# Minibinder interface with an ASCH domain-containing protein

The target is an ASCH domain-containing protein.

Target sequence: MKTHELKIKPQYFWDVICDIKTFEARKNDRNFEVGDIITLREFENGKFTGKSINVEIVYILNDEEYCKEGYVVLGFKLRLDLGGAL

Starting binder: MSEKQKVLKRAYRLLKKQARYGRKLQKKPDESDKYKKYYDEIWDSFEELKGKAFSVNQFDDDDEGNPDKKKLIKEARKLIKESEKKLKKLKSQ

Backbone model:
């Protein structure tokens, strides 16, 4: 299990916390694996707001038909049971 | 269901309600000082409740009779009640 930190805009941050947004399209530059934890850190106007939330990768879509070259879609579930940034 | 699991279920349900309110505040078209204050208050409440739930979740389900666990579960129940009242007050304004 690895932990990754990623920036996220405020509107998407709250969509994730509410279980509305369960995916993120990202550059495949971090060796993402199912079971890894992502700490999504809210970022606005060039600055971290100090808010973050943990999600667990449960699916990785890496398909040339649906993904831009070098990108994946990460499917995840909210991990409210984890503490702050890991 | 154990007392630990009962209190955790209540806590996670309330965290989701707080999150829905926070999302509503984040989407307001103008940034009045009133809504910024409520936004900060709901986030602080969310973080406090999440931290308490995390602490409760560190005890094993079969750690029966542990006085530290019993005390922490009691504290979590109190915090849940306080957090529910705070959310209702914020939403009524």
């Amino acid at each position: 299990m690895k932990t990754h930190e990623l920036k996220i805009k405020p509107q998407y941050f709250w969509d994730v916390i509410c279980d509305i947004k369960t995916f993120e399209a990202r550059k495949n530059d971090r060796n993402f694996e199912v079971g890894d934890i992502i700490t999504l850190r809210e970022f606005e106007n060039g600055k971290f707001t100090g808010k973050s939330i943990n999600v667990e990768i449960v699916y990785i879509l890496n398909d040339e038909e649906y993904c831009k070259e070098g990108y994946v879609v990460l499917g995840f579930k909210l991990r409210l049971d984890l503490g702050g940034a890991l | 269901m154990s007392e630990k699991q009962k209190v955790l279920k209540r806590a996670y349900r309330l965290l989701k309600k707080q999150a829905r309110y926070g999302r509503k505040l984040q989407k307001k078209p103008d940034e009045s000082d009133k809504y910024k204050k409520y936004y900060d208050e709901i986030w602080d409440s969310f973080e406090e409740l999440k931290g308490k739930a995390f602490s409760v979740n560190q005890f094993d389900d079969d750690d029966e009779g542990n006085p530290d666990k019993k005390k922490l579960i009691k504290e979590a129940r109190k915090l849940i009640k306080e957090s529910e009242k705070k959310l209702k007050k914020l939403k009524s304004q």

All structures, and the effect of every mutation, are computed predictions rather than measurements.

## Helix contacts around target Trp14 and Leu80

The first mutant changes binder Arg20 to Ile and Trp43 to Asp, and computed binding falls sharply from that of the starting design. Arg20 only grazes target Cys18, whereas Trp43, on helix 2, lies against target Phe13, Trp14, Ile17 and Lys51. The mutant cannot be placed reliably on the target. Putting a small acid where a large ring covers a mostly hydrophobic patch is the likelier cause, though neither mutation is tested alone. The starting design remains the parent, the best so far and the basis for the next mutant.

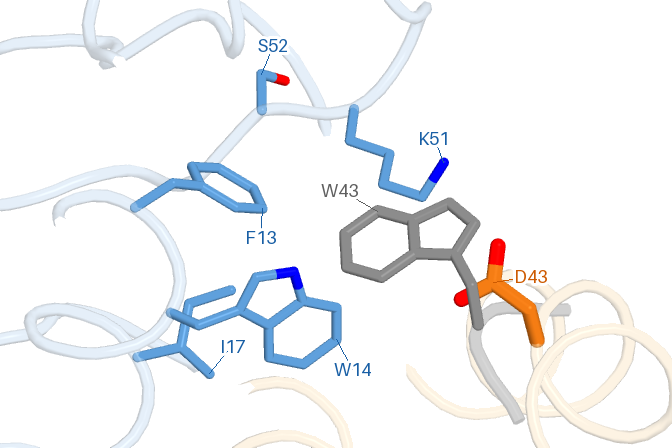
Trp43 to Asp overlaid on the parent's pose, with the old side chain gray, the new one orange, and target Phe13, Trp14, Ile17 and Lys51 blue. Only one of the repeated predictions is pictured each time, with dashes for its possible hydrogen bonds; the text follows the consensus of the predictions, so the two can differ.

With Gly22 to Ala and Phe54 to Tyr, the binder is predicted to bind more tightly. On helix 1, Ala22 rests against target Trp14, which the glycine hardly reaches. On helix 2, Tyr54 keeps the phenylalanine's contacts with target Leu82 and Gly83. Other contacts shift: binder Ala19 gains target Trp14, for example, while binder Phe46 loses target Ile53. The added methyl may fill a gap and steady the helix, but the gain cannot be assigned to either mutation. Both are carried forward in the new parent.

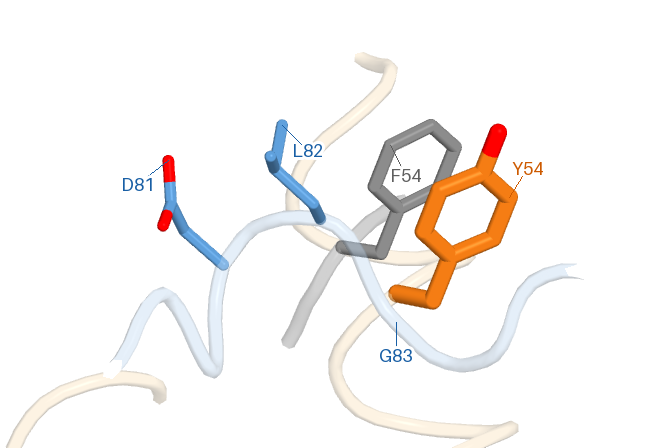
Phe54 to Tyr beside target Asp81, Leu82 and Gly83.

Changing Lys16 to Gln and Phe46 to Glu has a negative predicted effect. In the parent, Lys16 forms a salt bridge with target Asp19 and lies along target Leu78 and Leu80, while Phe46 meets target Trp14 and Ile17. The mutant sits differently, with Gln16 at target Gly83 and Gly84 and Glu46 making no lasting contact. Losing the charge pair, the aromatic packing or both could explain the decline.

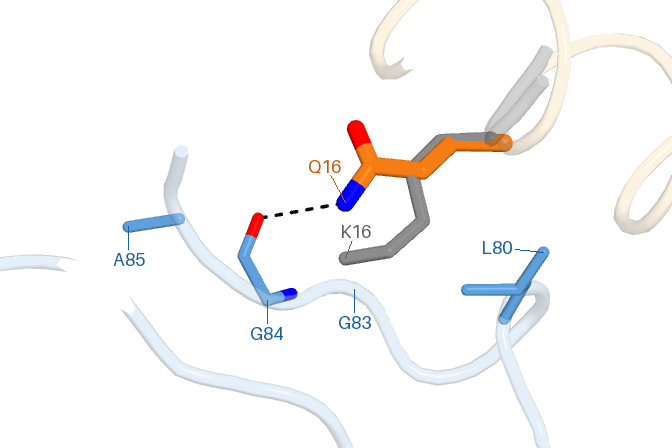
Lys16 to Gln with the parent overlaid on the mutant's pose, near target Leu80, Gly83, Gly84 and Ala85.

The single mutation Leu15 to Asp scores far below the parent. Leu15, on helix 1, touches target Leu80, and with aspartate there the prediction finds no dependable binding arrangement. A carboxylate is costly to remove from water and gets nothing back from a leucine, so this position probably needs a nonpolar side chain.

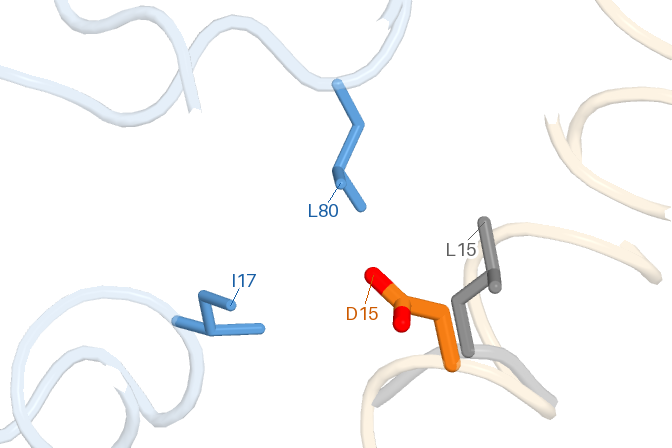
Leu15 to Asp overlaid on the parent's pose, with target Ile17 and Leu80.

## The target's C-terminal segment

Computed binding goes down when Tyr54 is changed to Arg. The tyrosine covers target Leu82 and Gly83, but the arginine keeps only Gly83. Phenylalanine also reaches both, which suggests that an aromatic ring suits this surface better than a flexible, charged chain. Tyr54 stays.

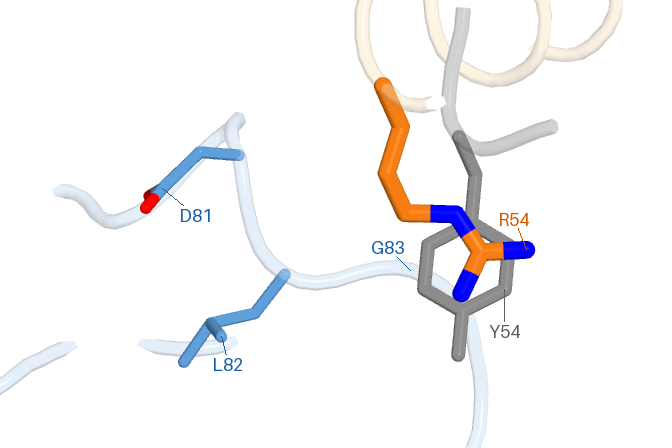
Tyr54 to Arg next to target Asp81, Leu82 and Gly83.

A mutant combining Tyr12 to Leu with Asn57 to Arg is predicted to bind much more weakly. On helix 1, Tyr12 contacts target Leu80 and Asp81, and the smaller leucine retains only Leu80. On helix 2, Asn57 hydrogen bonds to the backbone of target Asp81. Arg57 makes a salt bridge with that aspartate instead, but also comes close to target Arg79. Repulsion, reduced packing or both may outweigh the new charge pair.

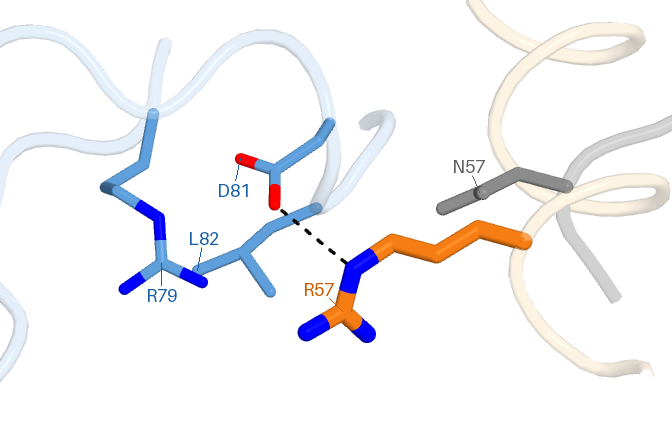
Asn57 to Arg with target Arg79, Asp81 and Leu82.

Lys50 to Thr, on helix 2, has a strongly negative predicted effect. The lysine hydrogen bonds to the backbone of target Ser52 and leans on target Gly83, while threonine only brushes target Gly83 and Gly84. Packing is also lost between binder Lys16 and target Leu78, and between binder Arg23 and target Asp15. Threonine is probably too short to reach the target backbone, and its branched shape is less suited to a helix.

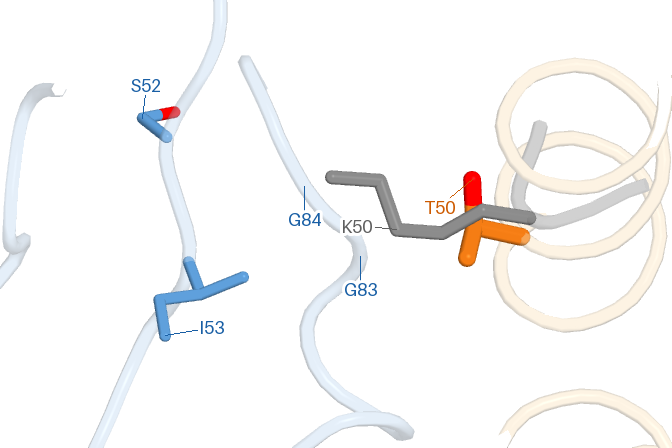
Lys50 to Thr among target Ser52, Ile53, Gly83 and Gly84.

## The hydrophobic face and its surroundings

Together, Leu15 to Arg and Ala19 to Val send computed binding far down. In the parent, these helix 1 residues meet nonpolar side chains: Leu15 touches target Leu80, and Ala19 sits against target Trp14 and Ile17. The mutant has no trustworthy placement from which to read new contacts. A charge at position 15 and extra bulk at position 19 are both plausible causes.

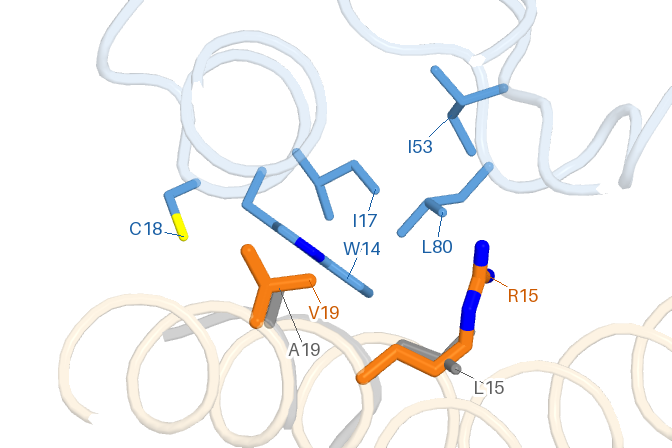
Leu15 to Arg and Ala19 to Val overlaid on the parent's pose, with target Trp14, Ile17, Cys18, Ile53 and Leu80.

The helix 2 pair Tyr39 to Gln and Phe46 to Ile scores far below the parent. Tyr39 hydrogen bonds to target Trp14, and Phe46 presses against target Trp14 and Ile17. Neither replacement holds a contact, and the binder adopts another pose. Glutamine can still hydrogen bond and isoleucine is still hydrophobic, so the reach and flat shape of one or both rings may be what matters.

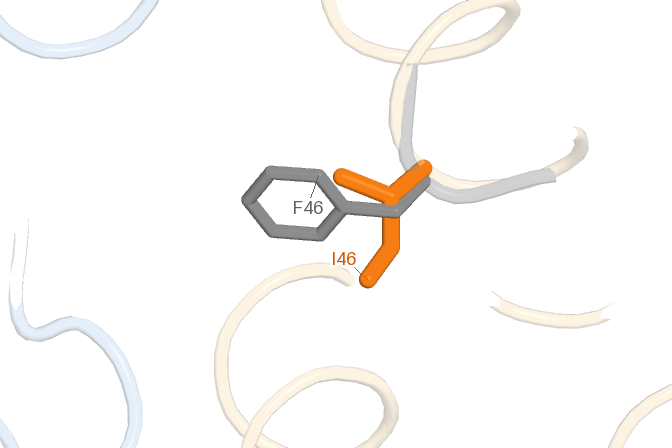
Phe46 to Ile with the parent overlaid on the mutant's pose and no target residue close enough to draw.

With Tyr38 to Lys and Glu47 to Gln, predicted binding is much weaker. Neither helix 2 position has a steady contact with the target before or after, yet the binder docks differently. The contacts do not explain this result.

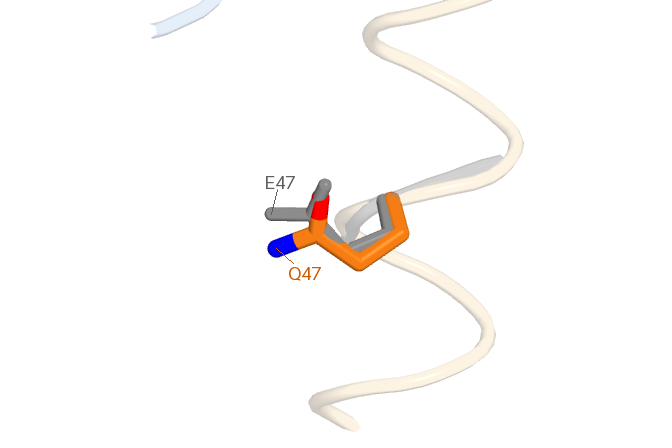
Glu47 to Gln with the parent superposed on the mutant's pose and no target residue in drawing range.

Glu82 to Lys leaves computed binding about where it is. This helix 3 position does not engage the target with either side chain, which is probably why reversing its charge is tolerated. The mutation is not kept.

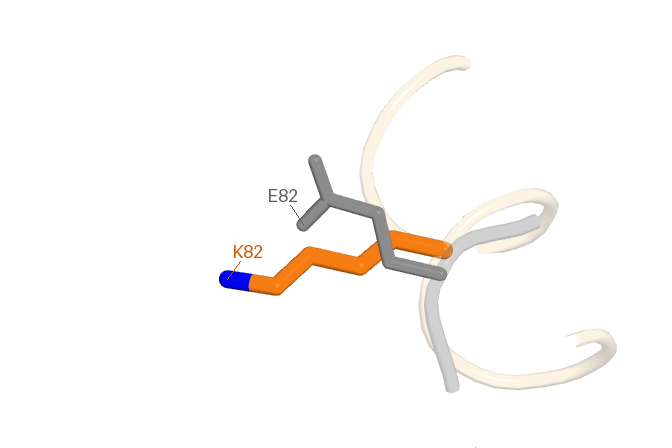
Glu82 to Lys, with no target residue near enough to show.

The predicted effect of Tyr12 to Phe with Ala19 to Asp is strongly negative. The pose changes, and Phe12 meets target Ile17 and Leu80, where the tyrosine meets Leu80 and Asp81. The binder's new Asp19 loses the alanine's contact with target Ile17. It hydrogen bonds to target Trp14 and forms a salt bridge with target Lys51, but lies near the like charge of target Glu42. An acid may be unable to occupy the alanine's nonpolar site, although the missing hydroxyl at position 12 could also contribute.

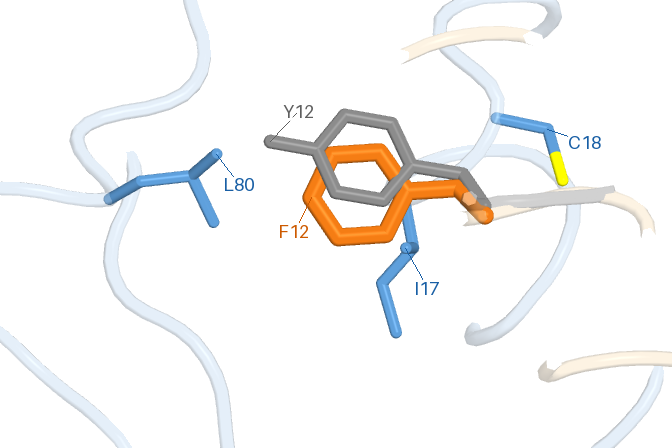
Tyr12 to Phe with the parent overlaid on the mutant's pose, near target Ile17, Cys18 and Leu80.

## The interface helices and adjoining loops

Changing Lys50 to His makes computed binding go up. Histidine gives up the lysine's hydrogen bond to the backbone of target Ser52 for one to the backbone of target Leu80. It also packs against that leucine and keeps the contact with target Gly83. Elsewhere, binder Tyr39 regains a contact with target Lys51 seen in the starting design. The ring seems to offer the reach that threonine lacks, along with more useful packing than lysine. This mutant becomes the parent.

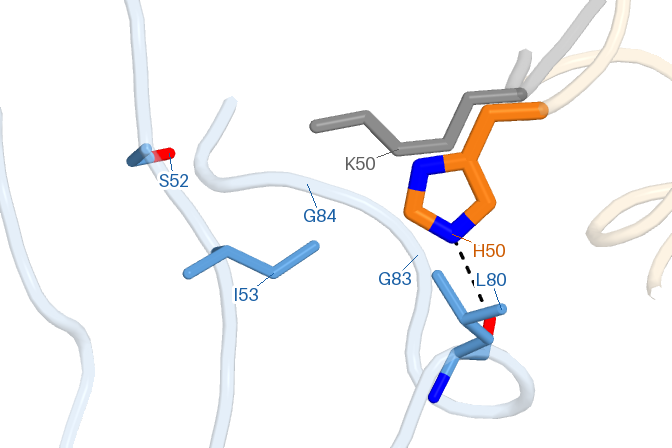
Lys50 to His with target Ser52, Ile53, Leu80, Gly83 and Gly84.

Lys9 to Asn scores about level with the parent. Neither residue at this helix 1 position makes a persistent target contact. A contact appears between binder Glu47 and target Ala85 without evident benefit, and Lys9 is retained.

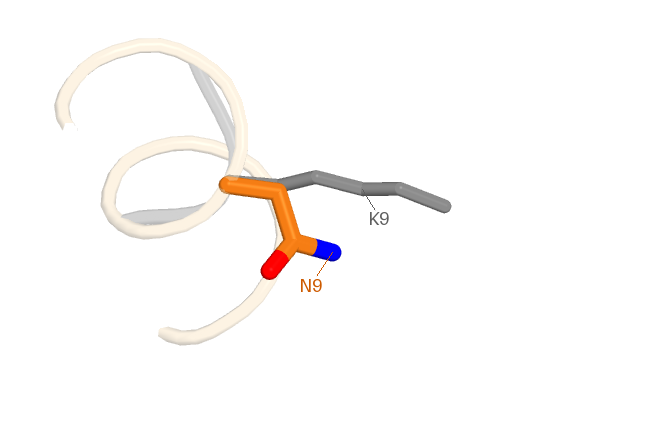
Lys9 to Asn, with no target residue close enough to draw.

The Ala19 to Ile mutant is predicted to bind far more weakly. Alanine fits against target Trp14 and Ile17, whereas isoleucine leaves the complex without a reliable pose. Since isoleucine is also nonpolar and is the only mutation, crowding is the likely problem. That reading also fits the paired mutants carrying valine or aspartate here, both larger than alanine.

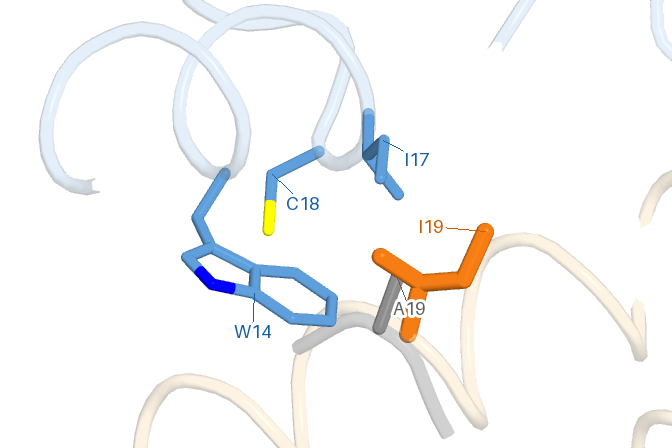
Ala19 to Ile beside target Trp14, Ile17 and Cys18.

Glu31 to Lys with Ser55 to Ala has a roughly neutral predicted effect. Position 31 is in a binder loop and position 55 is on helix 2, and neither holds a target contact in parent or mutant. Binder Arg23 loses its packing against target Asp15 at no clear cost. The parent is unchanged.

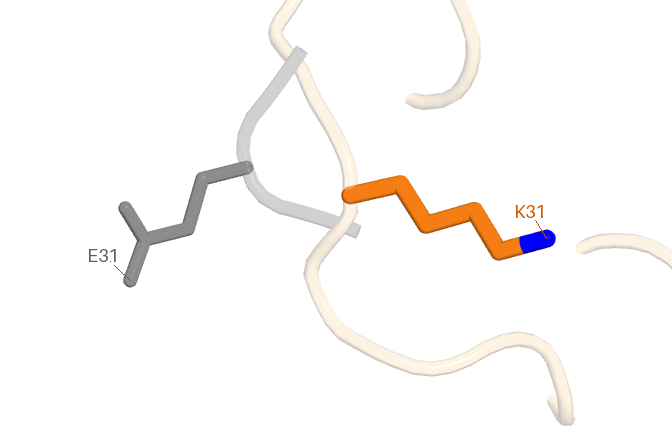
Glu31 to Lys, with no target residue in drawing range.

After Asp60 to Ala and Glu64 to Asp, computed binding is about the same. Both are binder loop positions that make no steady target contact in either form, so their charge and length probably matter little to the interface. Neither mutation is carried forward.

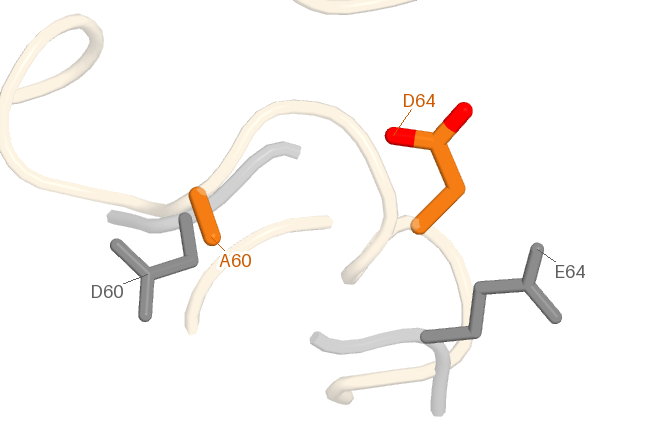
Asp60 to Ala and Glu64 to Asp, with no target residue near enough to show.

## The interface as a whole

The best design carries Gly22 to Ala, Lys50 to His and Phe54 to Tyr. It scores far above the starting design, and its interface is predicted with confidence.

Final binder: MSEKQKVLKRAYRLLKKQARYARKLQKKPDESDKYKKYYDEIWDSFEELHGKAYSVNQFDDDDEGNPDKKKLIKEARKLIKESEKKLKKLKSQ

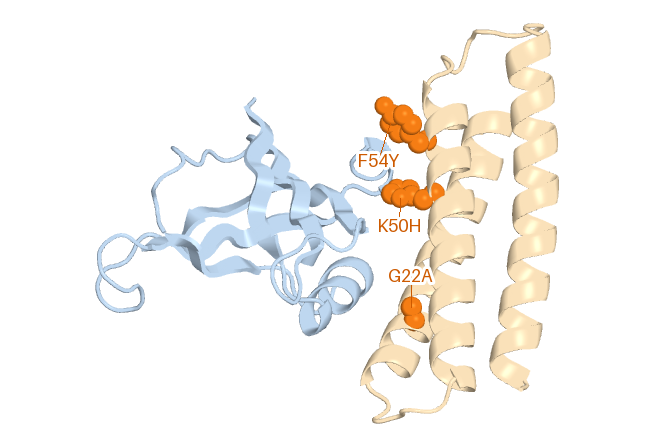
The final complex, with the target pale blue, the binder pale orange, and the side chains that differ from the start as orange spheres.

The predictions favor a binder whose first two helices cover both the target's Trp14 and Ile17 patch and its segment from Leu80 to Gly83. At the patch, helix 1 approaches with small side chains, Ala19 and Ala22, while helix 2 supplies the aromatic rings of Tyr39, Trp43 and Phe46. The case for a small residue at position 19 is direct, whereas Ala22 and the three rings are tested only in paired mutants.

Along the C-terminal segment, the predictions favor a nonpolar residue such as leucine at binder position 15, an aromatic ring at 54, and histidine at 50, where it both packs and hydrogen bonds to the target backbone. Binder Tyr12 adds packing, and binder Lys16 and Arg23 form salt bridges with target Asp19 and Asp15, respectively. These three are reasonable to keep, though their separate contributions are untested.

The changes to avoid, judging by computed binding, are charges on the hydrophobic face, extra bulk at position 19 and a short, branched residue at 50. A new salt bridge is no guarantee of improvement, particularly with a like charge nearby. Mutations at positions without target contacts are mostly neutral, but the Tyr38 and Glu47 pair shows that even these can upset the predicted pose.